# Mutating a minibinder against a bacterial thioredoxin-like protein

The target is a bacterial thioredoxin-like fold domain-containing protein, possibly a single domain of it.

Target sequence: MLRVTVIKSPSKCNTCSETELLVNEIAQNYKELVEFKVLTNGTPEAQEFGLVTTPVVALGNKIYSMGKPVIKEKVEAWIKKELAAGSS

Starting binder, 93 residues: SEEEAEEIVKELKEKLKELAKKAGIKQEKQLVNSADPLADHLDELVQAGQKEKALQFLAKFIGDNKKNNPKAFTKEIAEAFTEHAIEFIKALS

A model of the two together, with the target as the first chain:
Amino acid sequence: MLRVTVIKSPSKCNTCSETELLVNEIAQNYKELVEFKVLTNGTPEAQEFGLVTTPVVALGNKIYSMGKPVIKEKVEAWIKKELAAGSS
Amino acid sequence: SEEEAEEIVKELKEKLKELAKKAGIKQEKQLVNSADPLADHLDELVQAGQKEKALQFLAKFIGDNKKNNPKAFTKEIAEAFTEHAIEFIKALS
């Protein structure tokens, strides 16, 4: 099962909230194949990804984007790429 | 030049390895590999002619980690990231 993770700021962050909503919507289209997780920067679980700046979008252990907005088409492409790699 | 920028990233990674071992940081690999997404994002902004935004992104990266990850983001590690990222931006400019 592919873990799709969004890491948010512990303080108010409109871009983080928008990223969470967008990635969650896409993840629901793949919910039997994708586990969606939201973490807060500075927590032990988030620190497993190393030093980051929010919002973060990660698939598995790989950071695909940080510190900027994402677009739906890119996130969907990343998910499809990782799902295809896992089925091999 | 891009060649100089790539050498700066290698130098940063080597410095981070040294500092992580000195500080006893258990997540050395994750710390060192943090240089890669940082460099990629700075490179993208500089290539787009957005050097000021690259500096703002760096400031956000440093501030976020000082606030949220103080155990792994020691003063020496913060200085290493700052110094090498500024030189990285200069090399690409």

The site centres on target loop residues L51 to T54 and a stretch from I63 to K68, faced mainly by binder helices 2 and 3. All structures and outcomes here are computed, not measured. Each step mutates the parent sequence, meaning the best design so far.

## Step 1: D64S

Binder D64, in helix 3, hydrogen-bonds to target T53 and the T54 backbone. I read D64S as a large loss for predicted binding. No reliable pose emerges. Serine may lack the reach or charge that suits this loop.

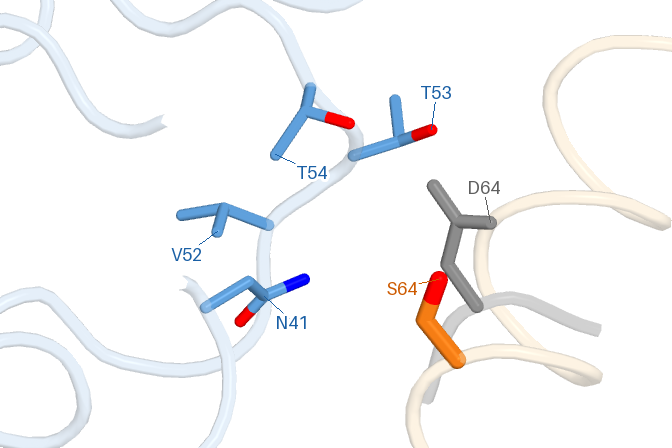
D64S overlaid on the parent pose, with the old side chain gray, the new one orange and target N41, V52, T53 and T54 blue. The close-ups each come from a single predicted structure, whose polar contacts are dashed; the description keeps to bonds found in a majority of the models.

## Step 2: L31P

Binder L31, in helix 2, rests against target L51. The change to proline seems to hurt predicted binding badly. The binder cannot be placed with confidence, plausibly because proline distorts the helix and removes a hydrophobic contact.

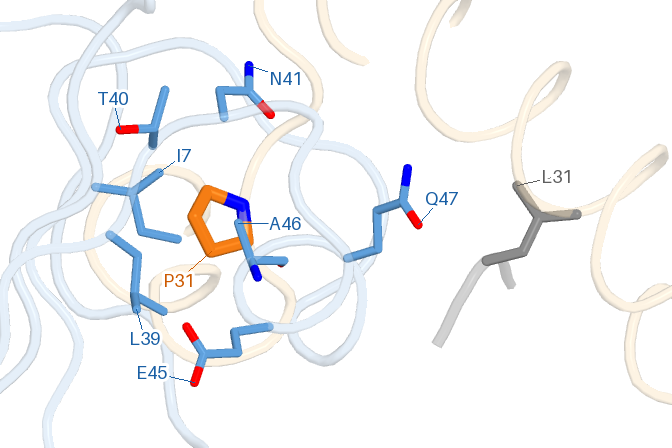
L31P overlaid on the parent pose, with target residues including N41 and Q47.

## Step 3: S34L

Binder S34, in helix 2, touches target L51 and hydrogen-bonds to its backbone. With S34L, predicted association is strongly disfavored relative to the parent sequence. The pose becomes uncertain. Leucine has no hydroxyl and is probably too bulky here.

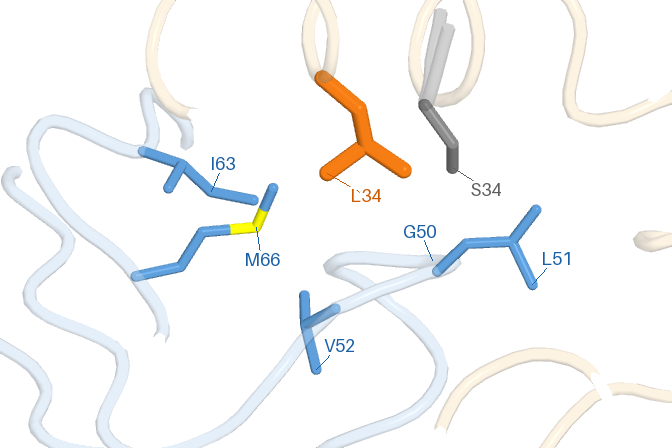
S34L with target G50, L51 and V52.

## Step 4: N33Q and F61M

Binder N33, in helix 2, has no steady target contact, while F61, in helix 3, lies against target L51, V52, T53 and M66. Under this pair, the interface is predicted to weaken. Q33 stays unengaged and M61 keeps the same partners. Methionine may fill the space less well than a ring, but the two effects are not separated.

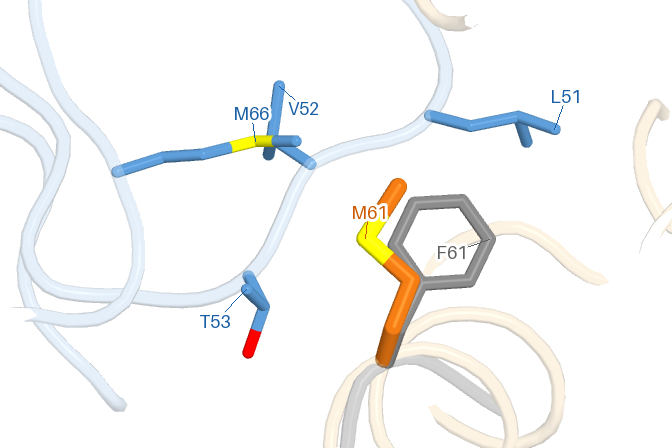
F61M with target L51, V52, T53 and M66.

## Step 5: L38R, K60Y and D64N

Binder L38, in helix 2, grazes target M66, while K60 and D64, in helix 3, hydrogen-bond to target T53 and the T54 backbone. Modelling the trio suggests much poorer binding. There is no dependable pose. Burying a charge or disturbing the polar pair could be responsible.

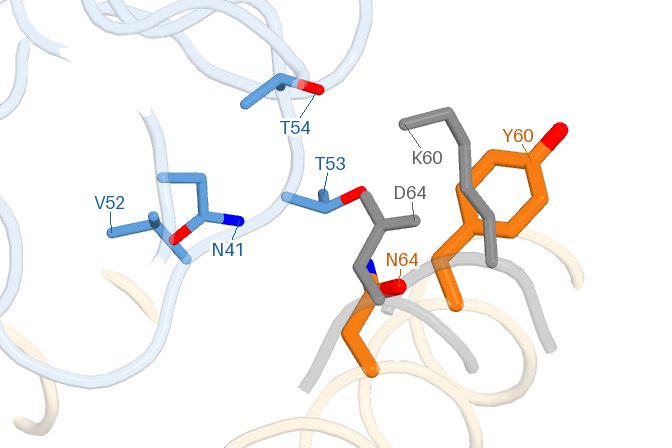
D64N and K60Y overlaid on the parent pose, with target T53 and T54.

## Step 6: P37V, K60D and E87L

Binder P37, in helix 2, touches target M66. Binder K60 bonds to target T53 and T54, and E87, in helix 4, has no steady partner. I see this set as a gain for predicted binding, and all three mutations enter the parent sequence.

V37 covers target I63, S65 and M66, while binder N33 and Q27 gain hydrogen bonds to the backbones of target I63 and Q47, respectively. D60 only brushes target T53, and L87 stays unengaged. Replacing proline may seat helix 2 better along the target strand, though no mutation is isolated.

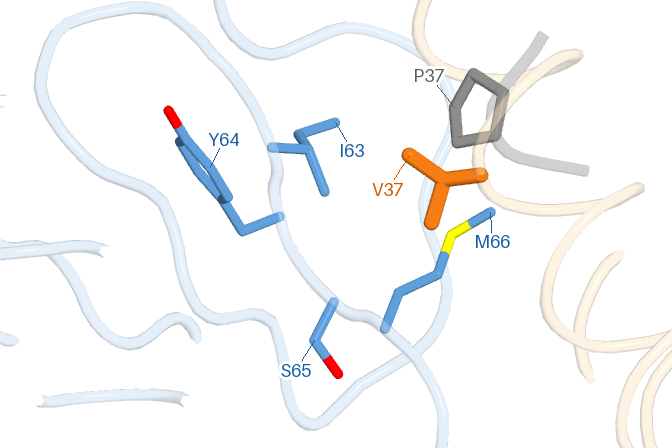
P37V with target I63, Y64, S65 and M66.

## Step 7: V37Y and E44Q

In helix 2, binder V37 sits on the target strand and E44 forms a salt bridge with target K68. The changes seem to hurt modelled binding severely. No convincing pose remains. Tyrosine may overcrowd the strand, and glutamine cannot keep the charge pair.

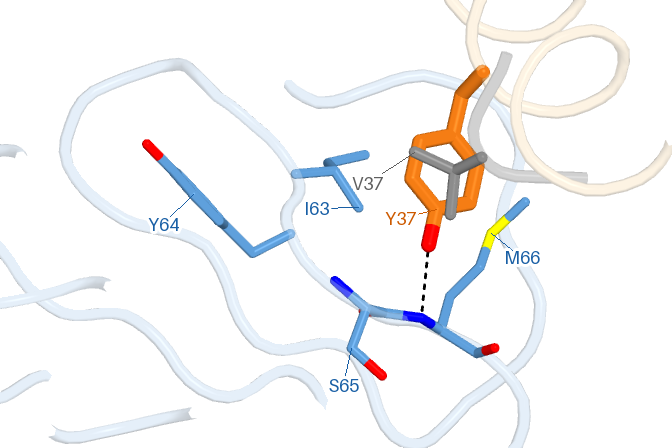
V37Y with target I63, Y64, S65 and M66.

## Step 8: Q30N and D64I

Binder Q30, in helix 2, contacts target F49 and G50, while D64 bonds to target T53 and T54. For this variant, predicted association is heavily disfavored. N30 keeps target F49 and bonds to the E48 backbone. I64 touches target T53 without hydrogen bonding, and binder F57 loses that threonine. Given step 1, losing aspartate is the likelier cause.

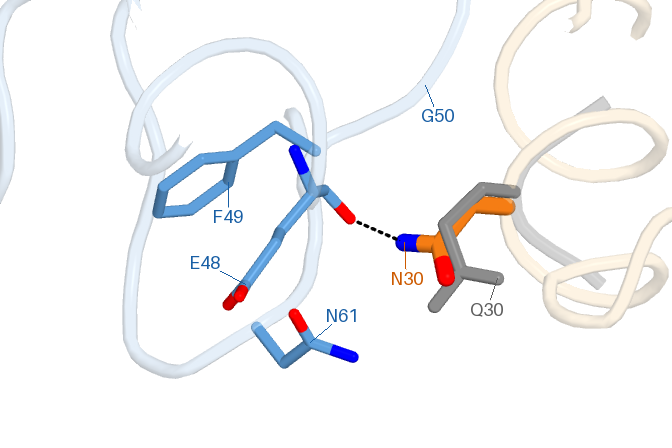
Q30N with target E48, F49 and G50.

## Step 9: N33Q

Binder N33 now hydrogen-bonds to the target I63 backbone. Under N33Q alone, the interface is expected to become weaker. Q33 touches I63 without that bond, and neighbouring contacts shift, with binder V37 losing target S65. The extra methylene probably misplaces the amide.

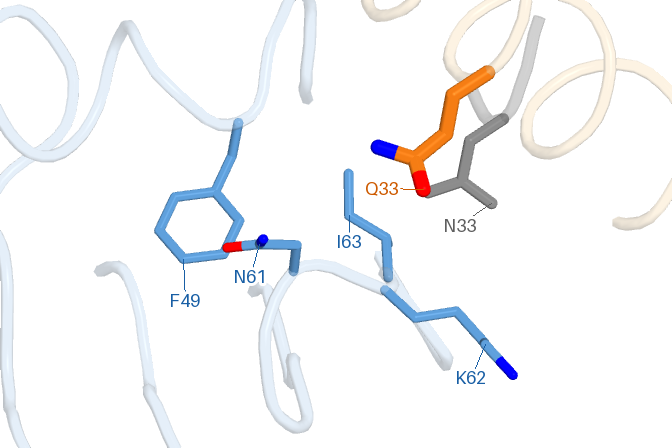
N33Q with target F49, K62 and I63.

## Step 10: N33D, F61Y and F73Y

Binder N33 bonds to target I63, F61 fills the patch between target L51 and M66, and loop residue F73 touches target L51. The prediction suggests far poorer binding. D33 has no steady contact, while both tyrosines keep their partners and Y61 adds a bond to the target L51 backbone. Losing the amide donor or burying hydroxyls could explain the drop.

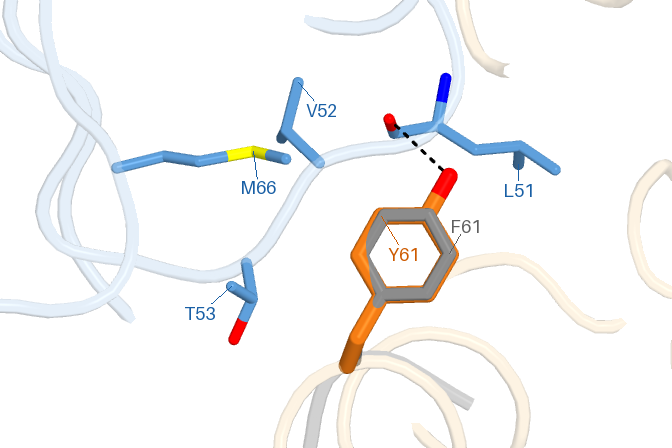
F61Y with target L51, V52, T53 and M66.

## Step 11: H41E

Binder H41, in helix 2, leans on target K68. To my eye, H41E is a loss for predicted binding. E41 adds a salt bridge to that lysine, while binder V37 loses target S65. Binder E44 already pairs with the lysine, so a second acid may add more repulsion than benefit.

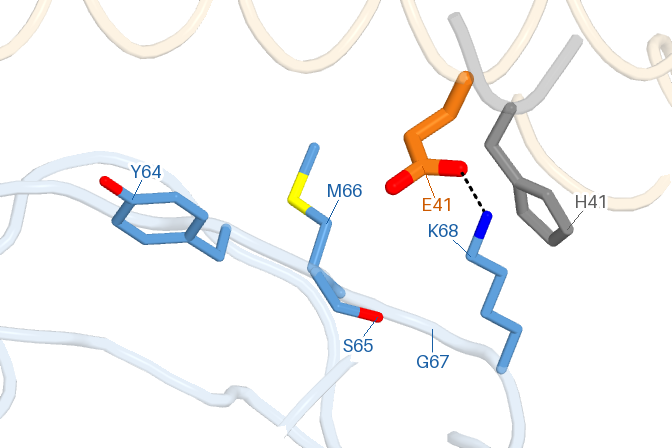
H41E with target M66, G67 and K68.

## Step 12: F61N

Binder F61 spans target L51, V52, T53 and M66. Asparagine seems to hurt predicted binding sharply. The model finds no trustworthy pose, probably because a small polar residue leaves the hydrophobic centre unfilled.

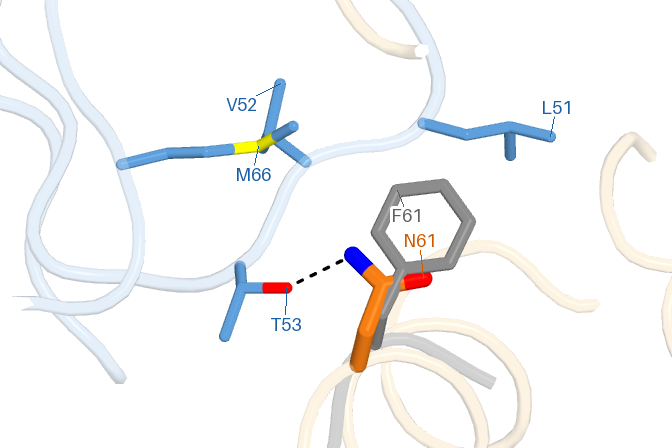
F61N with target L51, V52, T53 and M66.

## Step 13: F57V, N68K and K75E

In binder helix 3, F57 touches target T53, M66 and G67, and N68 meets target N41, G42 and Q47. Binder K75, in helix 4, has no steady partner. With these mutations, predicted association is disfavored relative to the parent sequence.

The new lysine adds target P10, but V57 and E75 make no steady contact, and binder F61 and D64 lose target T53. Removing the ring at 57 is a plausible, unisolated cause.

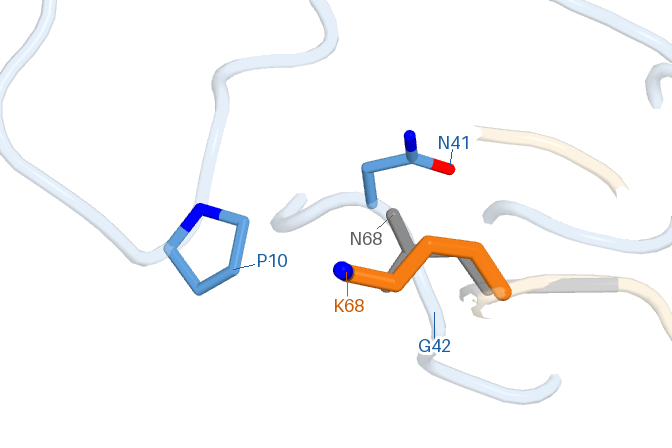
N68K with target P10, N41 and G42.

## Step 14: D60K and F73M

Binder D60 skims target T53, and F73 rests on target L51. Under this pair, the interface is predicted to strengthen, and both join the parent sequence. The restored K60 lies against target T53 and M73 keeps target L51, although binder F61 and D64 lose their T53 contacts. Lysine's reach or methionine's flexibility may help, but the contacts do not settle which.

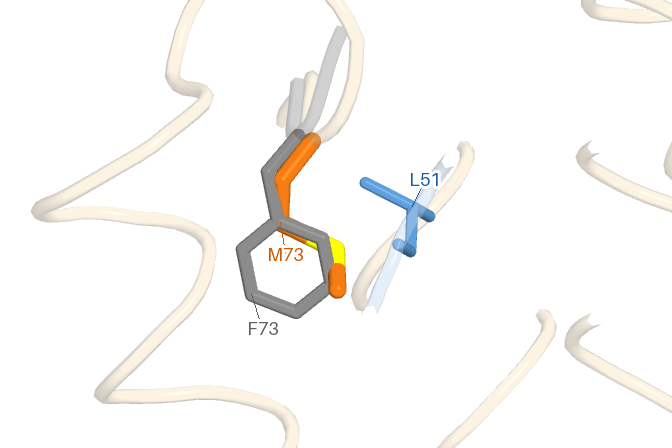
F73M with target L51.

## Step 15: L38F

Binder L38 makes only glancing contact with target M66. Modelling L38F suggests better binding, so it is carried forward. F38 still scarcely reaches M66, but binder K60 now hydrogen-bonds to target T53 and the T54 backbone, and binder F61 regains T53. The effect looks indirect, perhaps through packing between the binder's helices.

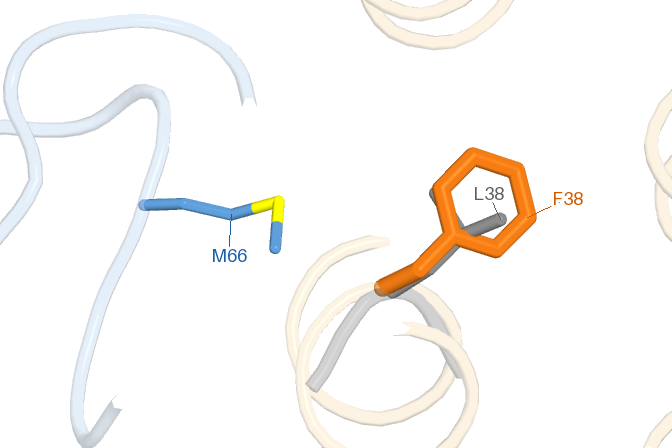
L38F with target M66.

## Step 16: Q27F, S34R and N69R

Binder loop residue Q27 bonds to the target backbone at Q47 and E48, and S34 does so at L51. Binder N69, in another loop, touches target Q47 and bonds to the G50 backbone. I read the trio as a large predicted loss for binding.

F27 disengages, R69 hardly reaches target Q47, and R34 bonds to the target backbone at F49 instead of L51. Losing several well-placed hydrogen bonds together probably explains it.

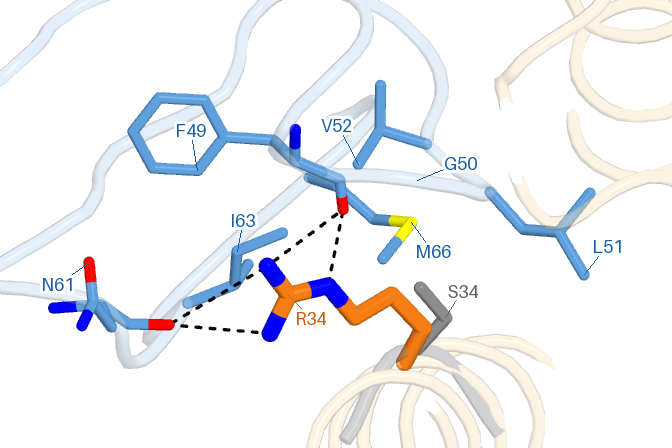
S34R with target F49, L51 and I63.

## Step 17: N65S

Binder N65, in helix 3, touches target L51 and bonds to the V52 backbone. N65S seems to do essentially nothing to predicted binding, and the parent sequence stays. Serine keeps both interactions, so a small polar group apparently suffices.

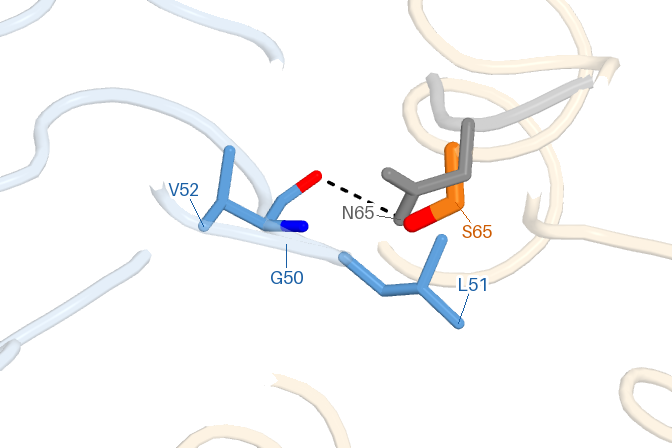
N65S with target G50, L51 and V52.

## Step 18: H41D and N65M

Binder H41 contacts target K68, and N65 engages target L51 and V52. For this variant, predicted association is strongly disfavored. No reliable pose is found. Methionine cannot donate the hydrogen bond to the target backbone, and an acid at 41 echoes step 11, so both may contribute.

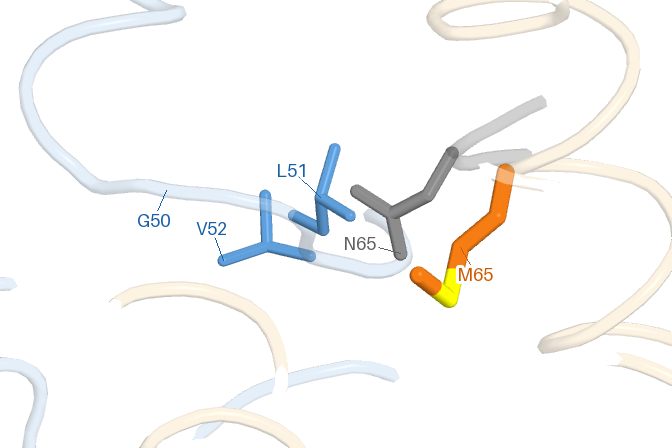
N65M with target G50, L51 and V52.

## What this target wants

The best design comes from step 15 and is predicted to bind far better than the start, with a confidently modelled interface. It carries P37V, L38F, F73M and E87L, with K60 restored.

Final sequence: SEEEAEEIVKELKEKLKELAKKAGIKQEKQLVNSADVFADHLDELVQAGQKEKALQFLAKFIGDNKKNNPKAMTKEIAEAFTEHAILFIKALS

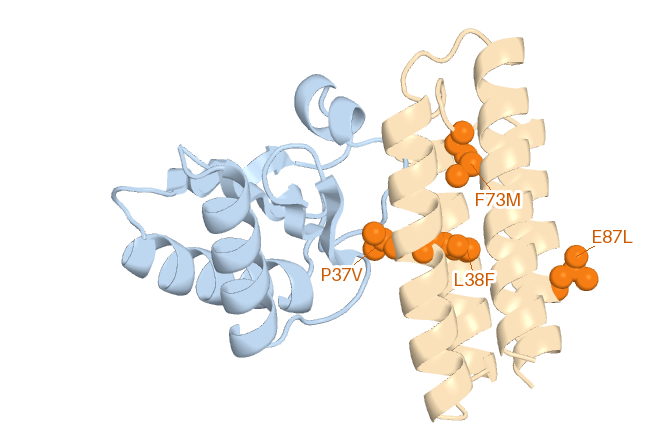
The final complex, with the target pale blue, the binder pale orange and side chains that differ from the start as orange spheres.

The predictions favor hydrophobic cover for target L51 from binder L31, F61, M73 and F81, and for target M66 from binder V37, F57 and F61. Phenylalanine is the best residue tried at 61 and also helps at 38, while compact valine appears to suit 37.

Around this centre, they favor polar side chains sized to meet the target backbone: binder Q27, N33, S34, N69 and either asparagine or serine at 65. They also favor keeping binder K60 and D64 at target T53, and binder H41 and E44 at target K68.

On the binder, single mutations argue against proline at 31, glutamine at 33, leucine at 34, glutamate at 41, asparagine at 61 and serine at 64. Combined mutations warn less specifically against enlarging 37 or shrinking 57. An added salt bridge or hydrogen bond does not by itself ensure better predicted binding.